User: The target is the AlkA N-terminal domain-containing protein from Pseudomonas aeruginosa.

Target sequence: MSQPTSPLVLHLPYQSPWEWRQFHQHFALRLLAGVESLGDDHYARSFRANGRPAWFEVRPLAERQVLALSLSPSAHALAAELEARVRRMFDLDSDRAAI

Starting nanobody, numbered sequentially along the chain: QVQLQESGGGLVQAGGSLRLSCAASGRTSSTNVVGWFRQAPGKEREFVATVSLLFGETVYADFVKGRFTLSRDNAKNMVYLQMNSLKPEDTAVYYCGATERFAGTEDESEYKYWGQGTQVTVSS

Backbone model:
Amino acid sequence: MSQPTSPLVLHLPYQSPWEWRQFHQHFALRLLAGVESLGDDHYARSFRANGRPAWFEVRPLAERQVLALSLSPSAHALAAELEARVRRMFDLDSDRAAI
Amino acid sequence: QVQLQESGGGLVQAGGSLRLSCAASGRTSSTNVVGWFRQAPGKEREFVATVSLLFGETVYADFVKGRFTLSRDNAKNMVYLQMNSLKPEDTAVYYCGATERFAGTEDESEYKYWGQGTQVTVSS
């Protein structure tokens, strides 16, 4: 059996209109070096889970209208909590058509 | 800007070993994953292995089958690829690439910085 385990990947749908650039610009203004990483098509953040180093990474997959949320192996047990956090951070549950 | 330089390539008999090094310089704080790729003449560049510099996680391509081992020395900004039980089909130019993503990836297009490569030649 393969060890180490691949990251757990969740796909979080979003509804148009929804723009990655808005969130990218927001994070770029406040990026915490050594804790966060931001590129043109990803945002990642490190943290500690039960005393262990952990991370998550979000990538927009525009062709599927989803955010790919990748979790380090140490964070697999936190999948539901991290999904909820990412949904808030990226405003995935909002009715953006009224904007 | 990050600069990468590979070293340690050379000629070796089948069954032999080589240790490749990837030295990083410049703004190394923006390199979070290092990946090794290789390219044989007339072929596409193919994934070999990755290591997370922050978290120590490693991923190897299936063809490696335990023959190669990645290690790192973050204090020296070095990544090493120990290659054992070398076969003639391992003959290629080996490249290290780096990305600011936290997740390692087999997709070479996701790596932002690259070295010039080091030639590995395995004679039968």

Advisor: The structures and binding effects discussed here, however plausible, are predicted rather than measured.

User: True or false: F55→W makes the nanobody a weaker binder.

Advisor: True, it is predicted to be much weaker. The binder's F55, in CDR2, rests against target S46, P53 and W55. With tryptophan there, the nanobody has no reliable placement on the target. The larger ring may not fit where the phenyl ring sits.

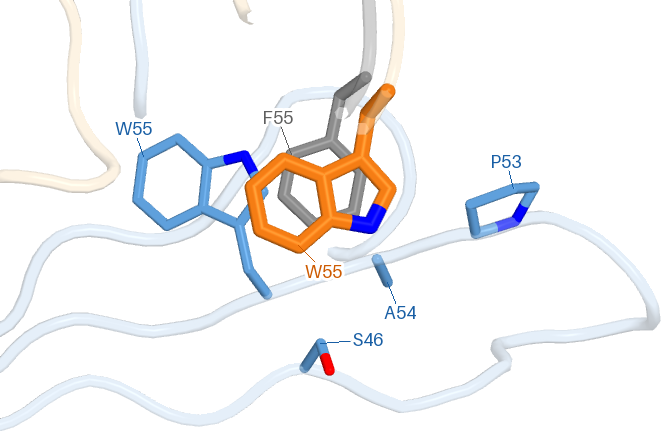
F55→W near target S46, P53 and W55, with the old side chain gray, the new one orange and target residues blue. These views use one predicted model apiece and draw its polar contacts as dashes; only those that persist from model to model count as bonds in the text.

User: Does F55→Y/T99→S/T105→G strengthen the binder's hold?

Advisor: No, predicted binding gets weaker, and the docking becomes uncertain. Tyrosine adds a hydroxyl to the ring that meets target P53 and W55. The two CDR3 threonines have no steady target contacts, though they could help shape their loop. Any of the three mutations could be responsible.

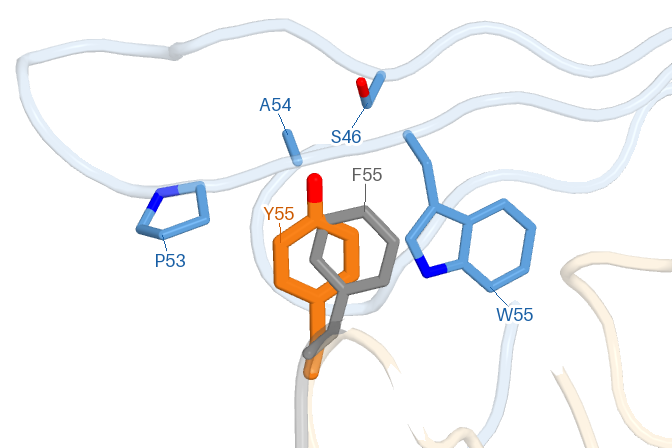
F55→Y beside target S46, P53, A54 and W55.

User: Does S52→G make this a better binder?

Advisor: No, a worse one in the prediction, with no clear bound position. The binder's S52 makes no steady contact with the target, so contacts don't explain the loss. Glycine may loosen CDR2, the loop that presents F55.

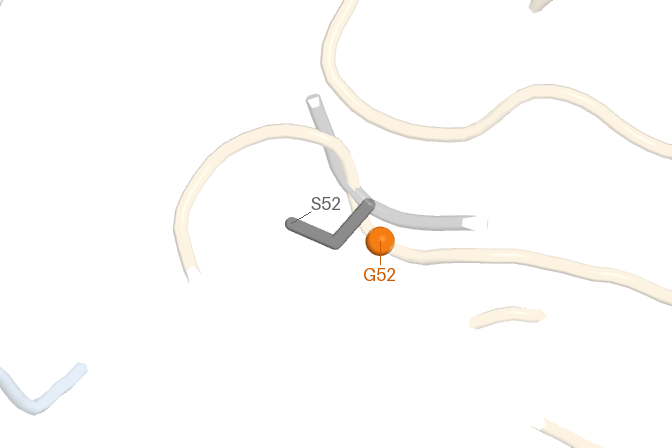
S52→G, with no target residue close enough to be drawn.

User: Is the binder improved by E110→L?

Advisor: It appears not; modelled binding worsens. The binder's E110, in CDR3, forms a salt bridge with target R59, and the leucine design finds no dependable fit. Leucine probably gives up the charge pairing without offering enough in return.

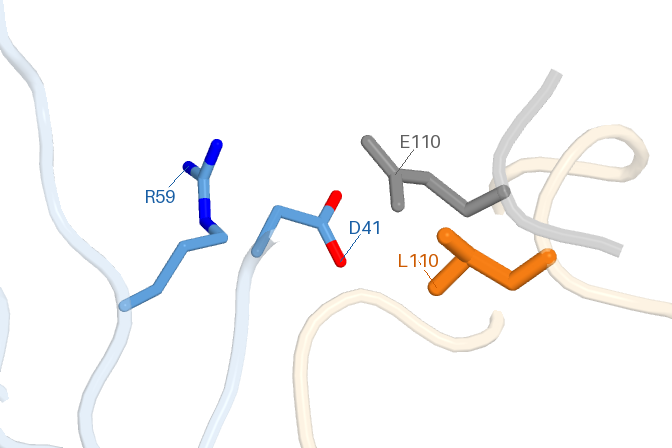
E110→L near target D41 and R59.

User: How would E100→D change engagement with the target?

Advisor: It leaves predicted engagement about the same. The binder's E100, in CDR3, makes a backbone hydrogen bond to target S37 and lies against H42. Aspartate keeps both contacts and adds a backbone hydrogen bond to H42. Side-chain length seems to matter little between these two acids, and the starting nanobody remains the incumbent.

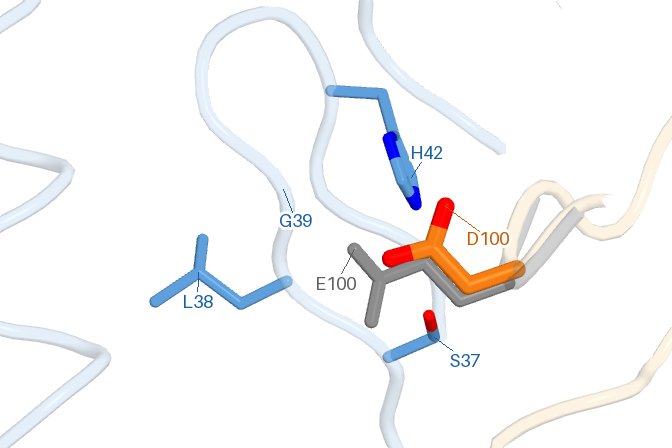
E100→D beside target S37, L38, G39 and H42.

User: True or false: F55→L/R101→L/A103→S makes the nanobody a weaker binder.

Advisor: True, it is expected to be far weaker, and no convincing complex emerges. In CDR3, R101 lies against target H42, E57 and R59, forming a salt bridge with E57 while facing R59's like charge. The binder's A103 touches target W55 and makes a backbone hydrogen bond to target E57. This design removes the salt bridge, makes position 103 polar and loses the aromatic ring at 55, so the causes can't be separated.

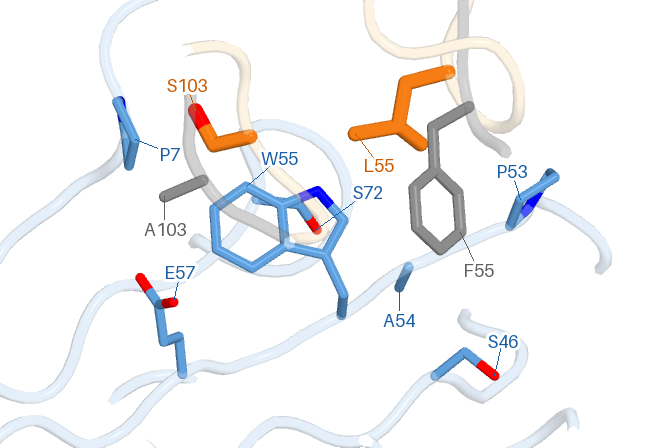
F55→L and A103→S among target residues including P53, W55 and E57.

User: Does N32→Y strengthen the binder's hold?

Advisor: No, computed binding stays roughly where it is. The binder's N32, in CDR1, only grazes target S37. Tyrosine settles against that serine, and the binder's E100 gains a backbone hydrogen bond to target H42. The added contacts bring no clear benefit, so the incumbent stays.

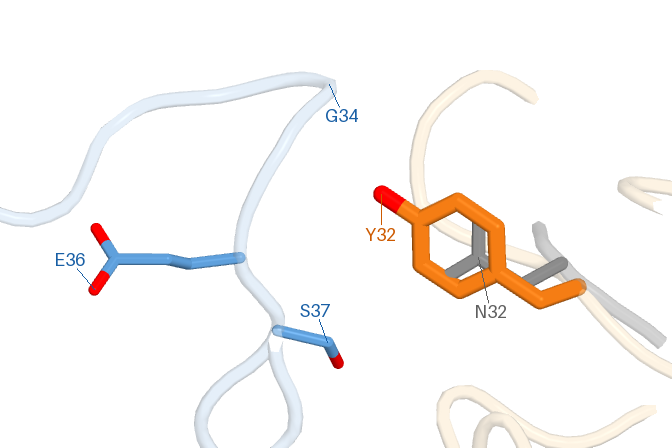
N32→Y near target G34, E36 and S37.

User: Does L54→I/F55→Y/T105→G make this a better binder?

Advisor: No, it is predicted to be worse, and its placement is unresolved. Of these binder residues, only F55 has steady target contacts. Both F55→Y and T105→G also appear in the earlier weakened design with T99→S, which casts suspicion on them without isolating either.

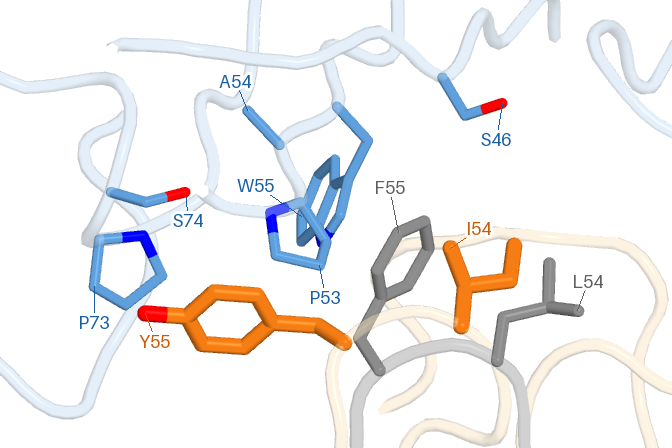
L54→I and F55→Y near target residues including P53, W55 and P73.

User: Is the binder improved by E100→H/R101→N/A103→W?

Advisor: It appears not; predicted binding worsens sharply, with no trustworthy docking. Histidine replaces the acid beside target H42, asparagine cannot keep the salt bridge to target E57, and tryptophan puts a large ring where alanine sits close to target W55. Crowding is plausible, but the other two mutations could matter as much.

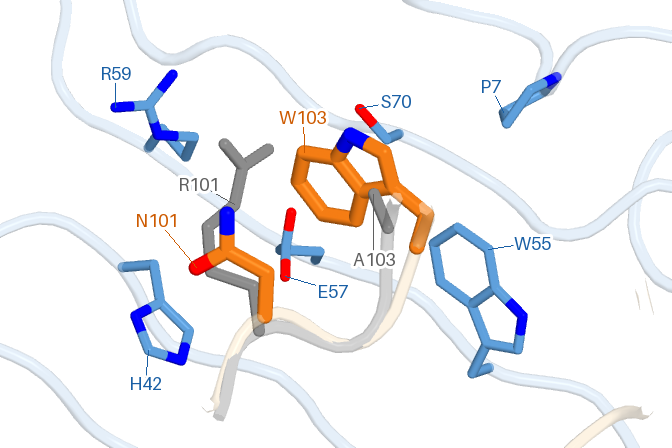
A103→W and R101→N, laid onto the incumbent's pose, near target H42, W55, E57 and R59.

User: How would R101→Y/F102→W/E110→W change engagement?

Advisor: It strengthens predicted engagement, and this design becomes the incumbent. The binder's Y101 gives up the salt bridge to target E57 but no longer sets a positive charge beside R59. It hydrogen-bonds to target D41 and R59 and lies against both, as well as H42. W102 keeps the phenylalanine's contacts with target S37, A44, R45, S46 and W55, along with the backbone hydrogen bond to E57. W110 trades its salt bridge for packing against target R59 and A68.

Elsewhere, the binder's K112 gains a salt bridge to target D41. Its E100 comes near that same acid and loses the bond to target S37, while its F55 leaves target S46. Aromatic rings may suit this surface because they can lie along arginine's flat charged group, but the credit belongs to the three mutations together.

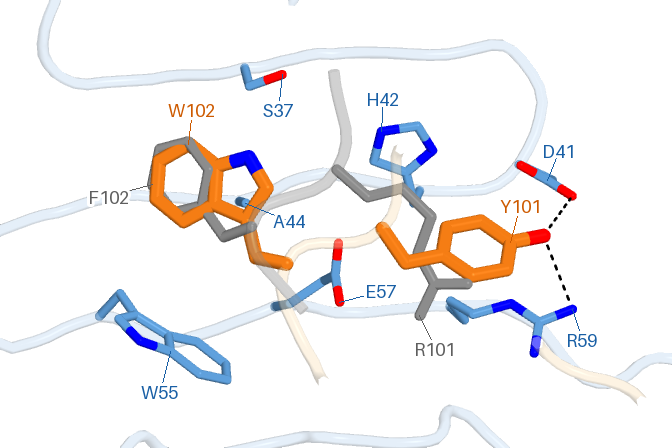
F102→W and R101→Y among target S37, D41, H42, A44, W55, E57 and R59.

User: True or false: F55→I/V59→P/Y101→R makes the new incumbent a weaker binder.

Advisor: True, modelled binding falls steeply, and the binding mode is unclear. Isoleucine removes the ring touching target W55. Proline replaces the binder's V59, which rests on target S6, and could distort the backbone. Arginine removes the tyrosine that bonds to target D41 and R59. Each is a possible cause.

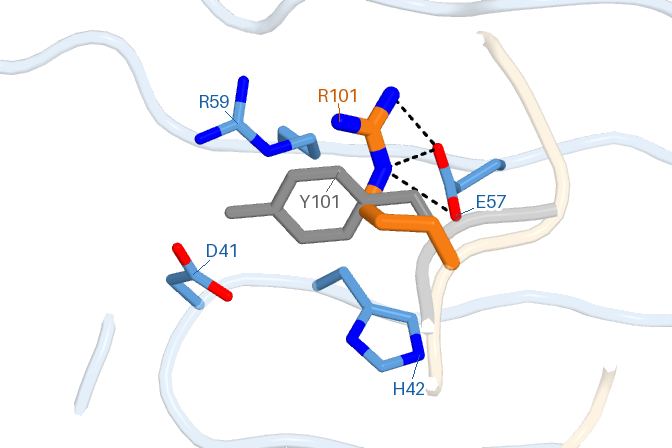
Y101→R near target D41, H42, E57 and R59.

User: Does E57→V/A103→I/K112→G strengthen the binder's hold?

Advisor: No, predicted binding gets much weaker, without a credible bound arrangement. The binder's own E57, in CDR2, hydrogen-bonds to target W55 and touches P73, and valine has no polar group to offer. Isoleucine adds branched bulk at 103, while glycine removes K112's salt bridge to target D41. Their separate costs are unknown.

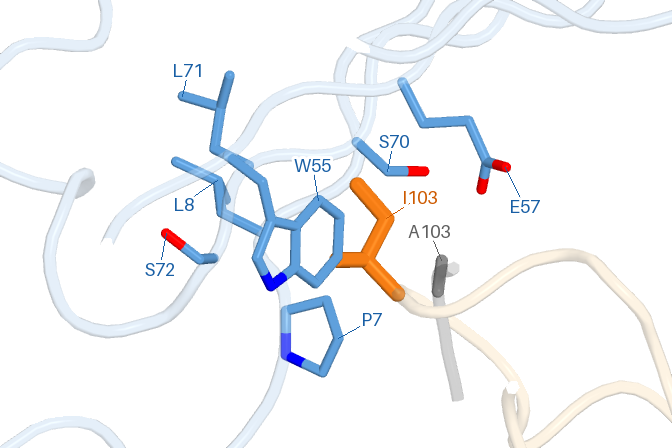
A103→I, laid onto the incumbent's pose, near target P7, W55, E57 and S70.

User: Does F55→Y alone make this a better binder?

Advisor: No, a far worse one by prediction, with no settled position on the target. The only addition is a hydroxyl on the ring that rests against target W55. It may lack room or a hydrogen-bond partner. Together with the tryptophan result, this suggests a spot particular about both shape and polarity.

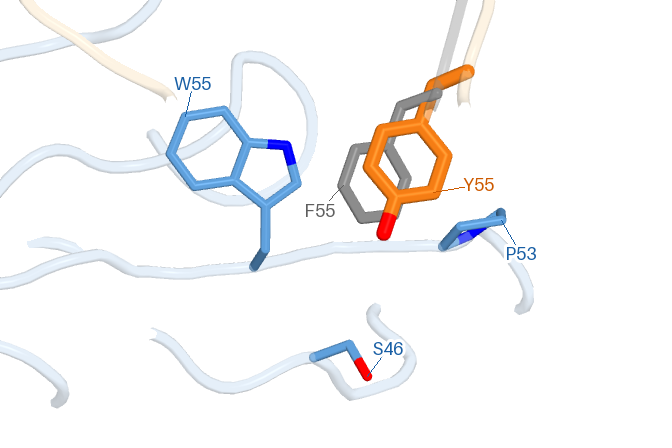
F55→Y, laid onto the incumbent's pose, beside target S46, P53 and W55.

User: Is the binder improved by F55→D/Y101→D/A103→G?

Advisor: It appears not; computed binding is far poorer, and the docking is unreliable. Two aromatic contacts give way to short acids, one by target W55 and the other near the already negative target D41 and E57. Glycine also removes the methyl group at 103. Lost packing and charge repulsion could both contribute.

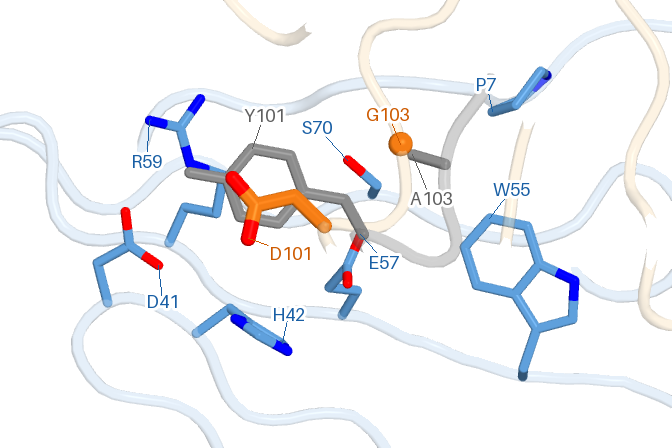
Y101→D and A103→G, laid onto the incumbent's pose, near target D41, H42, W55, E57 and R59.

User: How would L53→I change engagement?

Advisor: It strengthens predicted engagement, and this design takes over as the incumbent. Neither leucine nor isoleucine at this CDR2 position makes steady contact with the target. The new contacts are in CDR3, where A103 reaches target P7 and W110 reaches target V9. The effect seems indirect, perhaps a small change in how the loops sit.

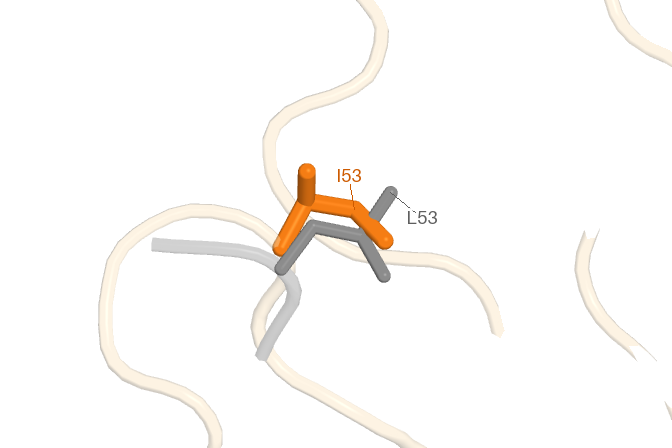
L53→I, with no target residue near enough to be drawn.

User: True or false: Y101→R alone makes this incumbent a weaker binder.

Advisor: True, it is predicted to be much weaker. Arginine restores the salt bridge to target E57, but loses tyrosine's hydrogen bonds to D41 and R59 and again puts a positive charge near R59. The nanobody shifts: its F55 regains target S46 and its E100 bonds to target H42, while its E57 loses packing on target W55 and P73 and its V59 leaves target S6. This isolates the value of Y101 in this background, and suggests that a salt bridge can be a poor bargain beside a like charge.

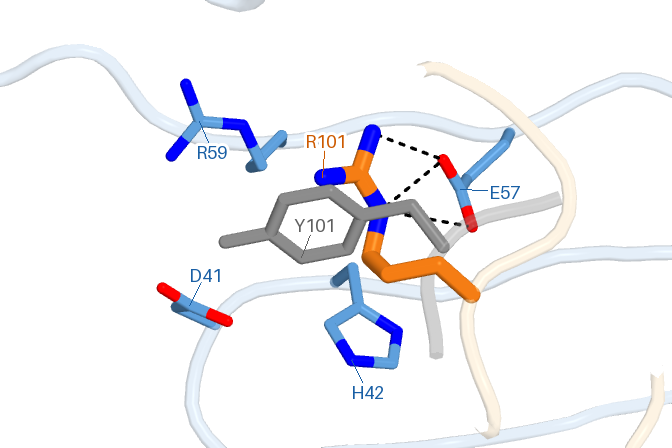
Y101→R beside target D41, H42, E57 and R59.

User: Does L54→I/F55→Y/Y101→R strengthen the binder's hold?

Advisor: No, expected binding drops a long way, and no firm placement remains. F55→Y alters the ring against target W55, and Y101→R removes the tyrosine's bonds to target D41 and R59. Each is damaging alone in the predictions, so this says little about L54→I, at a position with no steady target contact.

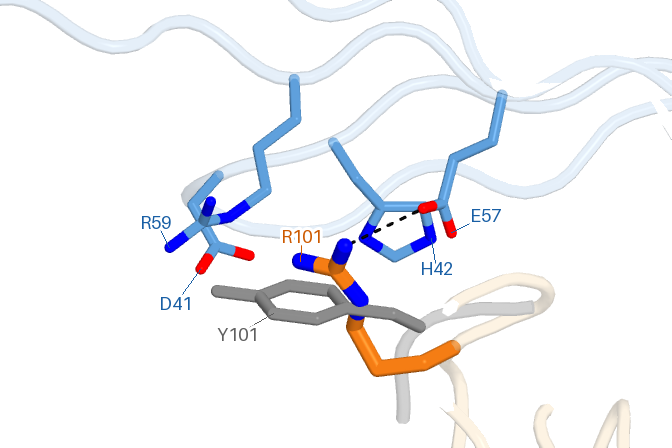
Y101→R with target D41, H42, E57 and R59 around it.

User: Which design is best overall?

Advisor: The one carrying L53→I/R101→Y/F102→W/E110→W. It is predicted to bind far better than the starting nanobody, though its modelled interface is only moderately confident.

Final sequence: QVQLQESGGGLVQAGGSLRLSCAASGRTSSTNVVGWFRQAPGKEREFVATVSILFGETVYADFVKGRFTLSRDNAKNMVYLQMNSLKPEDTAVYYCGATEYWAGTEDESWYKYWGQGTQVTVSS

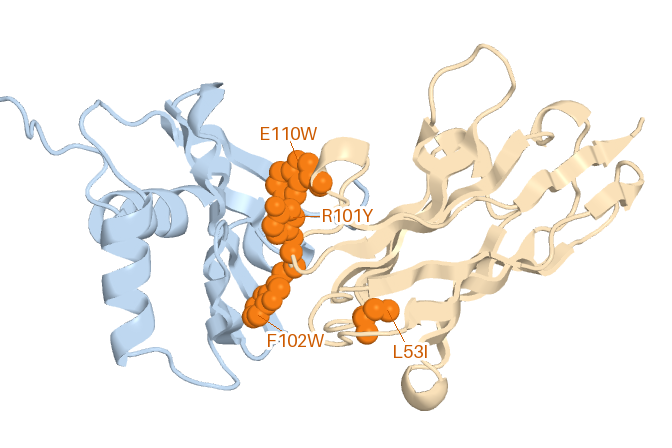
The final complex, with the target pale blue, the binder pale orange and side chains that differ from the start as orange spheres.

User: What does this target want from a binder?

Advisor: The predictions favor an aromatic CDR3 spread across the target's strands. At binder position 101 they prefer tyrosine, which can both pack and hydrogen-bond at target D41 and R59. Tryptophan at 102 covers target S37, A44 to S46 and W55, and tryptophan at 110 meets V9, R59 and A68, although neither is tested alone. Small A103 fits by target P7 and W55 with its backbone bonded to E57, and K112 pairs with target D41. The case for keeping those two rests on their contacts and on combined mutations.

In CDR2, the predictions favor phenylalanine at 55 against target W55, with the binder's E57 hydrogen-bonding to that same tryptophan, and isoleucine at 53 as indirect support. They disfavor tyrosine or tryptophan at 55, glycine at 52, leucine at 110 and a return to arginine at 101, where its charge sits beside target R59.